Reshaping a minibinder against LptC

The target was LptC from Chlorobiaceae, a periplasmic protein of the lipopolysaccharide export machinery.

Target sequence: MPSQESWNVTLVVSDNGRTKTIVSARHAAEYRQGEKQEIRLDGGINVQLINRDGSVTLITAGRGIVHDNQDIEAFDNVVIRSADNTVIRTEHISRSSSNRMIRSDKYVTISGPSRTIRGYGFESDDAMKRYRIFHASGEALSK

Starting binder, 63 residues: DEEDEIEELARAAYEKADGDFRRISREDLQEILRRLRALGRNYILLIEQDEDGDVRPRFIPFR

Backbone model:
Amino acid sequence: MPSQESWNVTLVVSDNGRTKTIVSARHAAEYRQGEKQEIRLDGGINVQLINRDGSVTLITAGRGIVHDNQDIEAFDNVVIRSADNTVIRTEHISRSSSNRMIRSDKYVTISGPSRTIRGYGFESDDAMKRYRIFHASGEALSK
Amino acid sequence: DEEDEIEELARAAYEKADGDFRRISREDLQEILRRLRALGRNYILLIEQDEDGDVRPRFIPFR
């Protein structure tokens, strides 16, 4: 049973005094159990990760969870697009607020300008400048 | 007081945008972000609409 509900929600979160994350969703419900709480988002979510150079990594998904430590999970048709148009598609991701790493244990495709890589699991920084794909196979498109 | 001023900026920007984050002008968004950066500390700003459509910006305690 949620303790609060709201609509057309936008959450702006800082790190070191700079906006790093903007999350929006059509619907949000807060669930509280004791001192633990979480915000469950649905109706489509949009997450903007603002990198140090001002570029933006965009994440879209069907729903998500924001935990009280600011860890974020996203579910259902997750798409992550970097500023250089690297695109990751999967069914679930988590992002740790403490180290700003994005991870998944699910099947993943990563598409860039010249190649597509498939695997089971990945990890990446927010900008997708450094990423690893586990159990990978792939196909490079000729330049 | 600084937070109150930022909340009023956010409210005005969202009201002009009919509560739609995508409709906020680039200029309004940049000013809000600039003022947030000037706080010099971590923050969480929540902007939401209630059942009546009223925009409710507020700062949330950082955990």
């Amino acid at each position: 049973m949620p303790s609060q509900e709201s609509w057309n929600v936008t959450l702006v979160v800082s790190d070191n005094g700079r906006t790093k994350t903007i999350v929006s969703a059509r619907h949000a419900a807060e669930y509280r159990q004791g001192e633990k709480q979480e915000i469950r988002l649905d109706g489509g979510i949009n997450v903007q990760l603002i990198n140090r150079d001002g570029s933006v990594t965009l994440i879209t998904a069907g729903r998500g969870i924001v935990h009280d430590n600011q860890d974020i999970e996203a579910f259902d048709n997750v798409v992550i697009r970097s500023a250089d148009n690297t695109v990751i598609r999967t069914e679930h991701i988590s992002r740790s607020s403490s180290n700003r790493m994005i991870r998944s244990d699910k099947y993943v495709t990563i598409s860039g300008p010249s190649r597509t890589i498939r695997g089971y699991g990945f990890e990446s920084d927010d900008a997708m400048k450094r990423y690893r794909i586990f159990h990978a196979s792939g196909e490079a498109l000729s330049k | 007081d600084e937070e109150d001023e930022i909340e009023e900026l956010a409210r005005a920007a969202y009201e002009k945008a009919d509560g739609d984050f995508r409709r906020i002008s680039r200029e309004d968004l940049q000013e809000i972000l600039r003022r947030l950066r000037a706080l010099g500390r971590n923050y969480i700003l929540l902007i939401e609409q209630d059942e009546d459509g009223d925009v409710r910006p507020r700062f949330i305690p950082f955990r």

All structures and binding outcomes here were computed, and none was measured.

The binder's first strand lay along a target strand, with the backbones of binder Y43, L45, I47 and Q49 hydrogen-bonded to target S14, V12, T10 and W7, respectively. Binder Y14, F21 and L33 rested against target T10, I22 and T19, while binder R63 formed a salt bridge with target D68. Each candidate was built from the best design so far, called the template, and compared with it. Substitutions always refer to the binder.

1. In simulations of the complex, I44H/L46G bound far less favorably than the template. Both first-strand residues had lain against target L11, and I44 also met target V13 and Q70. The candidate could not be placed reliably. Histidine is more polar than isoleucine and glycine has no side chain, so nonpolar contact was probably lost.

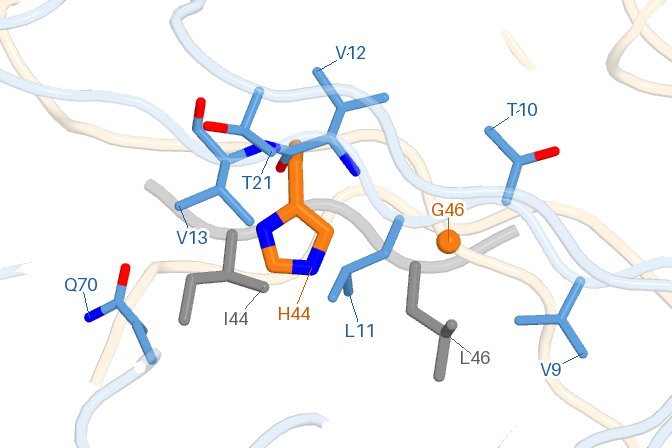
I44H/L46G laid onto the template's pose near target L11, V13 and Q70, with old side chains gray, new ones orange and target residues blue. Throughout, dashed lines are the polar contacts of just the one model drawn; the text goes by what most predictions agree on, which may be fewer bonds.

2. Per the model, L36N/E48Q greatly impaired recognition of the target. L36, in the second helix, had grazed target V12, and E48, in the first strand, had hydrogen-bonded to target S6. No dependable pose emerged. Glutamine can still form hydrogen bonds, so the polar asparagine beside a valine is a plausible culprit, though neither substitution was tested alone.

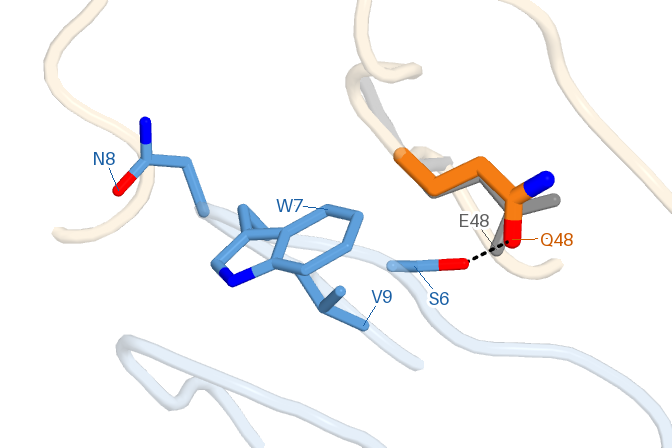
E48Q beside target S6, W7, N8 and V9.

3. In the Y43T/R58K candidate, predicted recognition was much poorer. Loop residue Y43 had lain against target S14 and hydrogen-bonded to T19, whereas second-strand R58 only brushed target Q4. The new placement was uncertain, but threonine is probably too short to span the same distance as tyrosine.

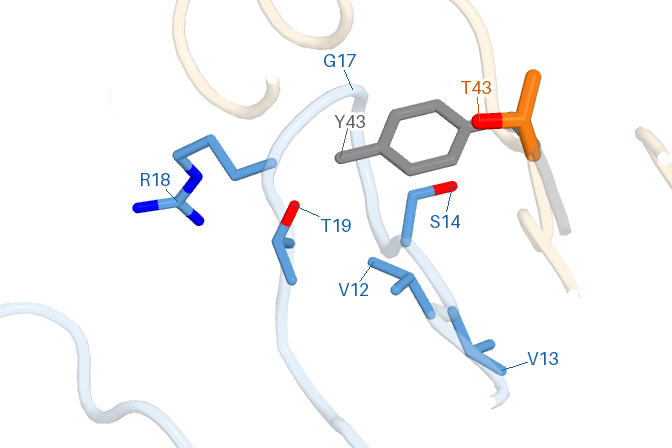
Y43T laid onto the template's pose near target S14, R18 and T19.

4. For L46F/Q49E, the computed binding verdict was strongly unfavorable. L46 had touched target L11, and Q49 had hydrogen-bonded to target N8 as well as pairing with W7. The model settled on no clear arrangement. A ring may fit poorly in the leucine's space, and glutamate lacks the amide's hydrogen-bond donor.

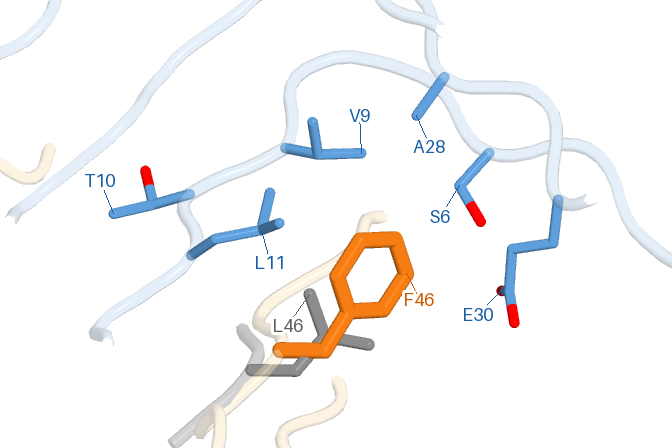
L46F near target S6, V9, L11 and E30.

5. Following R22D/L33F, the target was predicted to be bound far better, and this candidate became the template. Loop position 22 went from no steady contact to brushing target Q48. In the second helix, L33 had rested on target T19, whereas F33 lightly touched V12, T19 and I22. A broad ring may suit this largely nonpolar patch, but such light contacts do not fully explain so large a gain. Binder R37 also came close to the like-charged target R18.

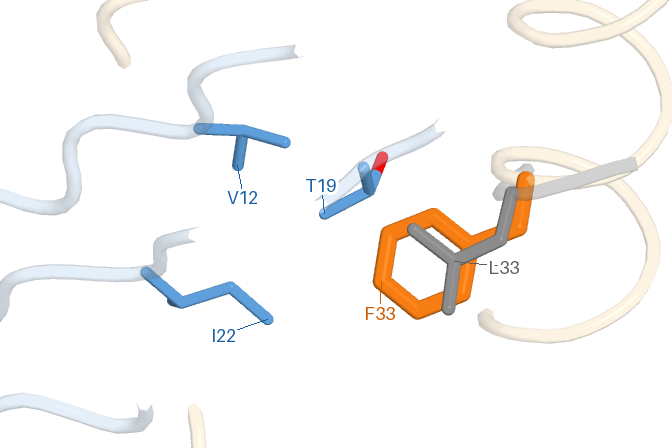
L33F beside target V12, T19 and I22.

6. Simulations had L45F/Q49R binding far less favorably than the template. Both positions had joined the strand pairing, opposite target V12 and W7, and the candidate found no trustworthy pose. Backbone bonds need no particular side chain, so the larger replacements may have hindered the strands' approach.

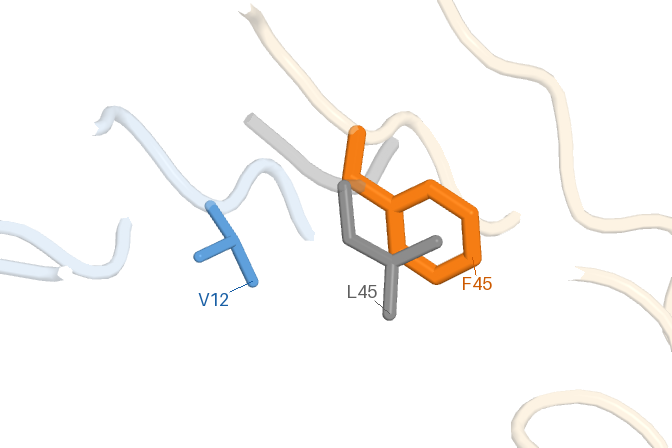
L45F next to target V12.

7. According to the model, N42K/Y43N impaired recognition. In this loop, N42 had hydrogen-bonded to target S14 and the backbone of N16 and G17. The pose shifted, and K42 instead met target D15, N69 and Q70. N43 kept the backbone pairing with target S14 but lost the tyrosine's bonds to T19, suggesting that the new contacts were a poor exchange.

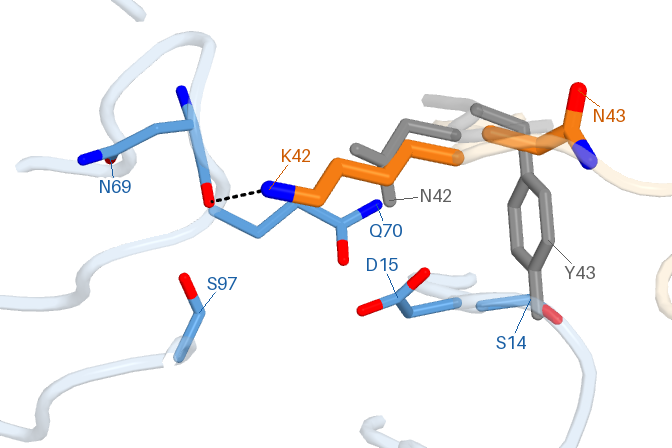
N42K/Y43N near target S14, D15, N69 and Q70, with the old binder laid onto the new pose.

8. With Y14F/R37D, predicted recognition was better, and both substitutions entered the template. In the first helix, F14 kept contact with target T10 but gave up the tyrosine's hydrogen bonds to N8 and T10. In the second helix, D37 replaced a positive charge beside target R18 and formed hydrogen bonds to T19. Relief of repulsion is a likely contributor, though the two substitutions were not separated. Binder D22 also gained a hydrogen bond to target Q48.

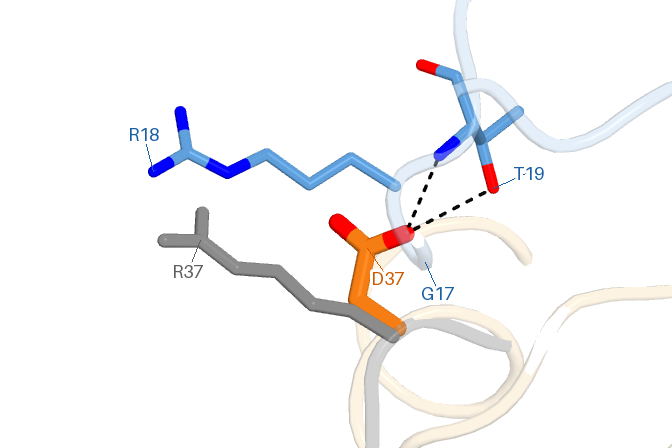
R37D near target G17, R18 and T19, with the old binder laid onto the new pose.

9. The predicted verdict on I47V/V55I was favorable, and the pair was carried forward. V47 retained the backbone pairing with target T10, and second-strand position 55 had no steady target contact before or after. Elsewhere, binder L36 settled against target V12 and binder L46 against target S6. The substituted residues' own contacts do not explain the gain, which may reflect adjusted packing within the binder.

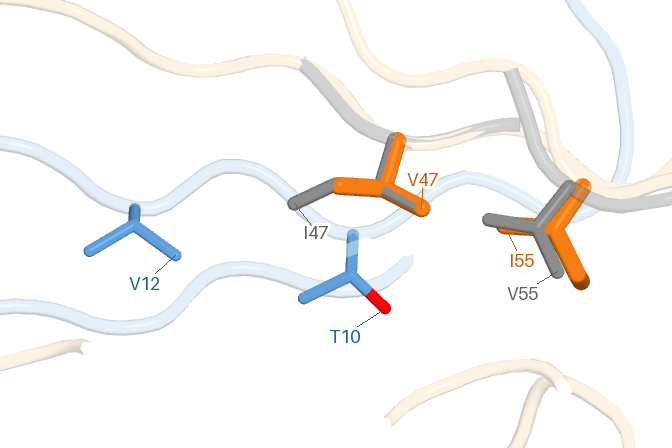
I47V/V55I with target T10 and V12.

10. After D37L/E48M, the target was expected to be bound far worse than by the template. L37 touched target G17, losing the aspartate's contact with R18 and its bonds to T19. M48 stayed against target S6 but lost the glutamate's bond to the W7 backbone. Nonpolar side chains apparently could not stand in for these hydrogen-bond acceptors.

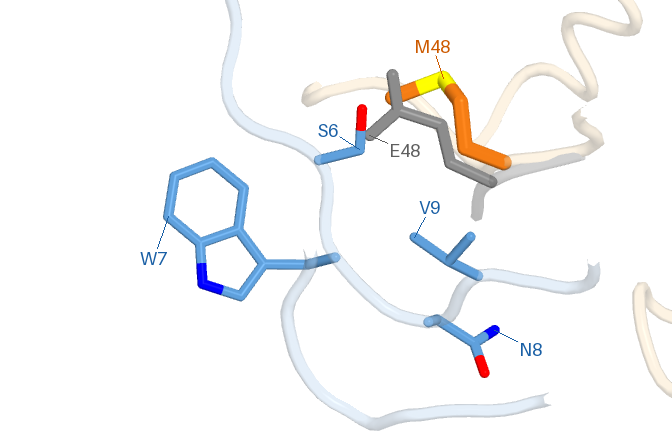
E48M beside target S6, W7, N8 and V9.

11. In the simulated complex, L36Q/Y43F bound much less favorably. Q36 traded nonpolar contact with target V12 for a bond to its backbone and contact with S14. F43 only skimmed target S14 and Q70, without the strand pairing or the bonds to T19. The missing hydroxyl may have mattered, although the polar residue at 36 could also have displaced the loop.

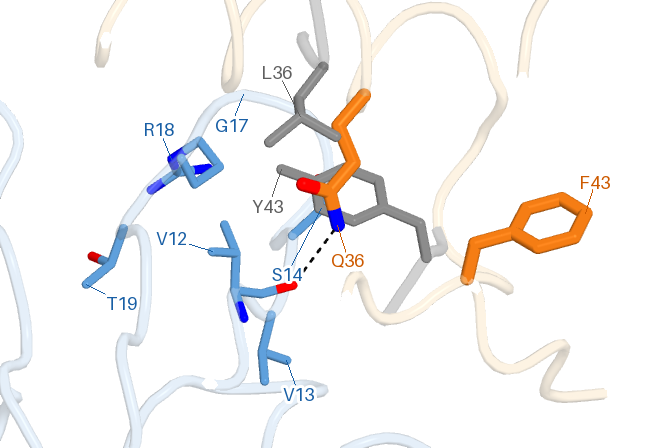
L36Q/Y43F near target V12, S14 and T19.

12. The model indicated that F33M/V47Q severely impaired recognition. F33 had by now settled against target T19, I22 and I50, while V47 paired with target T10. The candidate's position was unresolved. Flexible methionine may cover that patch less well than a ring, and glutamine favors a strand less than valine does.

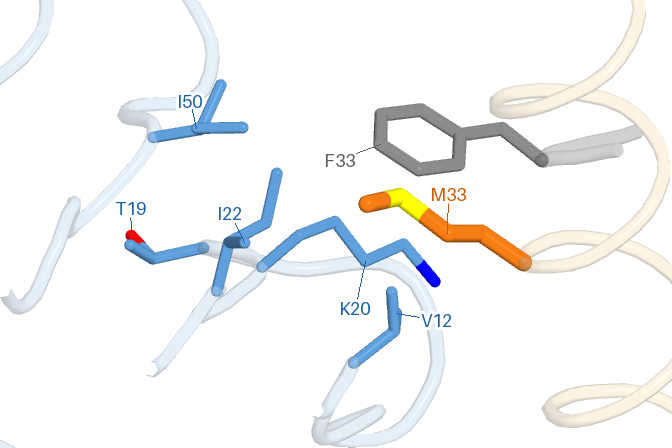
F33M near target V12, T19, I22 and I50.

13. In the Y43N/F62H candidate, computed recognition was poorer. N43 hydrogen-bonded to target S14 and Q70 but again failed to reach T19. Near the binder's end, F62 had rested against target Q37 and D68, whereas H62 made no lasting contact. Binder F33 also left target T19 and I50, so the loss probably extended beyond the substituted sites.

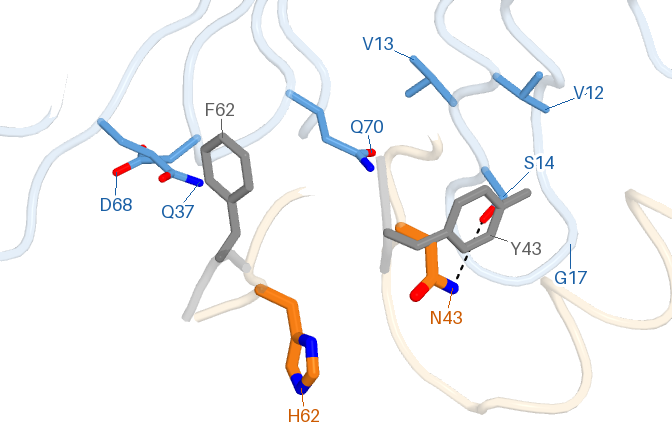
Y43N/F62H with target V12, S14, Q37, D68 and Q70.

14. For L36K/I60M, the modelled binding verdict was highly unfavorable. K36 kept contact with target V12 and added a hydrogen bond to S14. Loop residue M60 kept target I39 and also reached E30. However, binder F33 lost target T19 and I50, and binder D37 lost target R18, suggesting that the additions came at the expense of the second helix's fit.

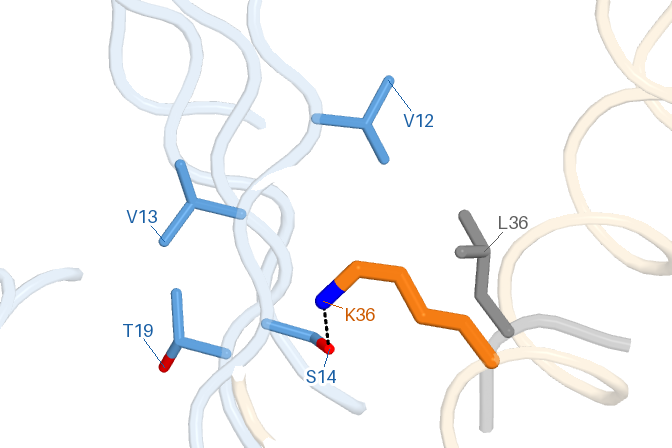
L36K beside target V12, V13, S14 and T19.

15. Following L36F/F62M, the target was predicted to be bound worse. F36 touched target S14 as well as V12, while M62 exchanged target Q37 for N69 and Q70, keeping D68. Binder D37 gained a salt bridge to target K20 but lost its contact with R18 and its bond to the T19 backbone. Even a nonpolar replacement at 36 may have disturbed the helix.

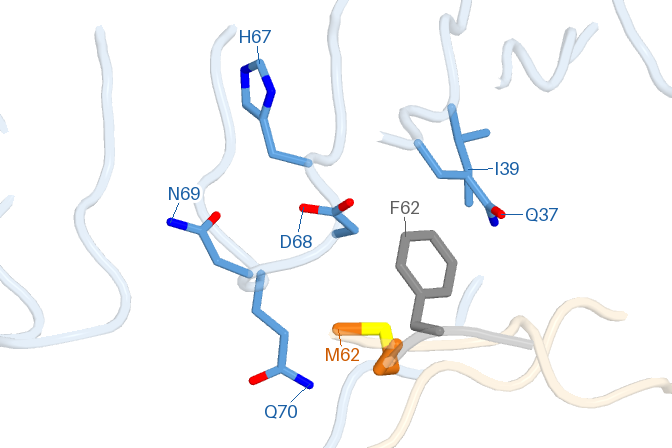
F62M near target Q37, D68, N69 and Q70.

16. In simulations, F14L/R58L bound far less favorably than the template. F14 had covered target T10. R58 by this stage lay against target Q4, hydrogen-bonded to S6 and formed a salt bridge with E30. No reliable complex was obtained, but leucine can make neither polar interaction at 58 and offers less surface at 14.

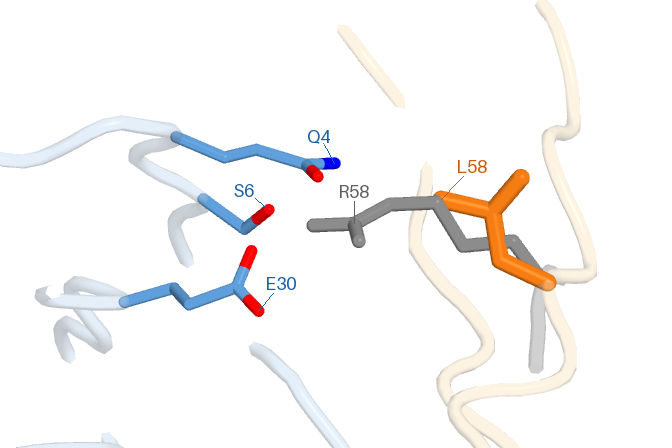
R58L beside target Q4, S6 and E30.

17. Per the model, L46S/V47T sharply impaired recognition. L46 had touched target S6 and L11, and V47 had paired with target T10. The binding arrangement was left uncertain. Both substitutions put hydroxyls into a nonpolar stretch of strand, which may have weakened the interface or the binder's own core.

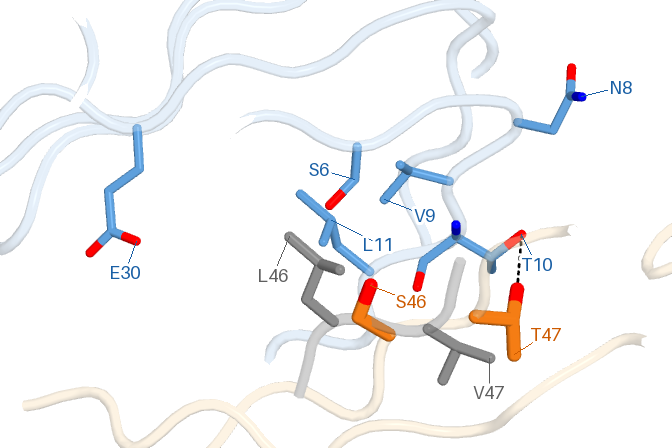
L46S/V47T near target S6, T10 and L11.

The best design overall was candidate 9, carrying Y14F/R22D/L33F/R37D/I47V/V55I. It was predicted to bind far better than the starting design, with a confidently modelled interface.

Final sequence: DEEDEIEELARAAFEKADGDFDRISREDLQEIFRRLDALGRNYILLVEQDEDGDIRPRFIPFR

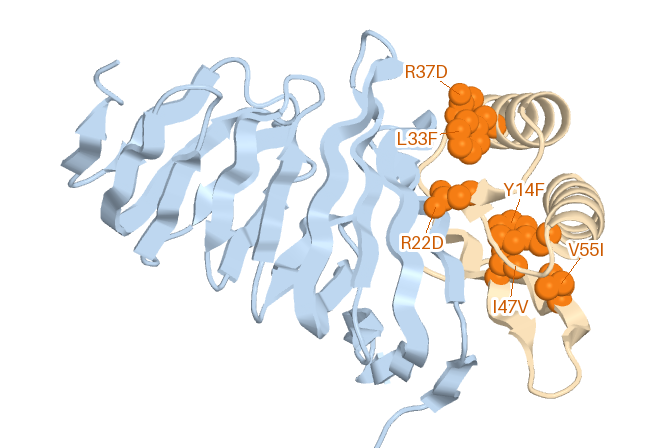
The final complex, with the target pale blue, the binder pale orange and side chains that differ from the start as orange spheres.

Because substitutions came in pairs, preferences at single positions remain inferences. The predictions favor a binder that pairs its backbone with the target strand from W7 to S14, using aliphatic residues at binder positions 44 to 47, with I44 and L46 against target L11. They favor phenylalanine at 33 over target T19, I22 and I50, phenylalanine at 14 over target T10, and leucine at 36 against target V12.

Around these, the favored polar contacts join binder N42 to the target's S14 to G17 turn, Y43 to target T19, D37 to target T19 beside R18, D22 to target Q48, E48 to the target W7 backbone, and R58 to target S6 and E30. Binder Q49 and F62 were also best left in place. The predictions argue against a positive charge facing target R18, replacing Y43 or L36, putting polar or bulky residues into positions 44 to 47, and adding contacts that pull the second helix away from target T19.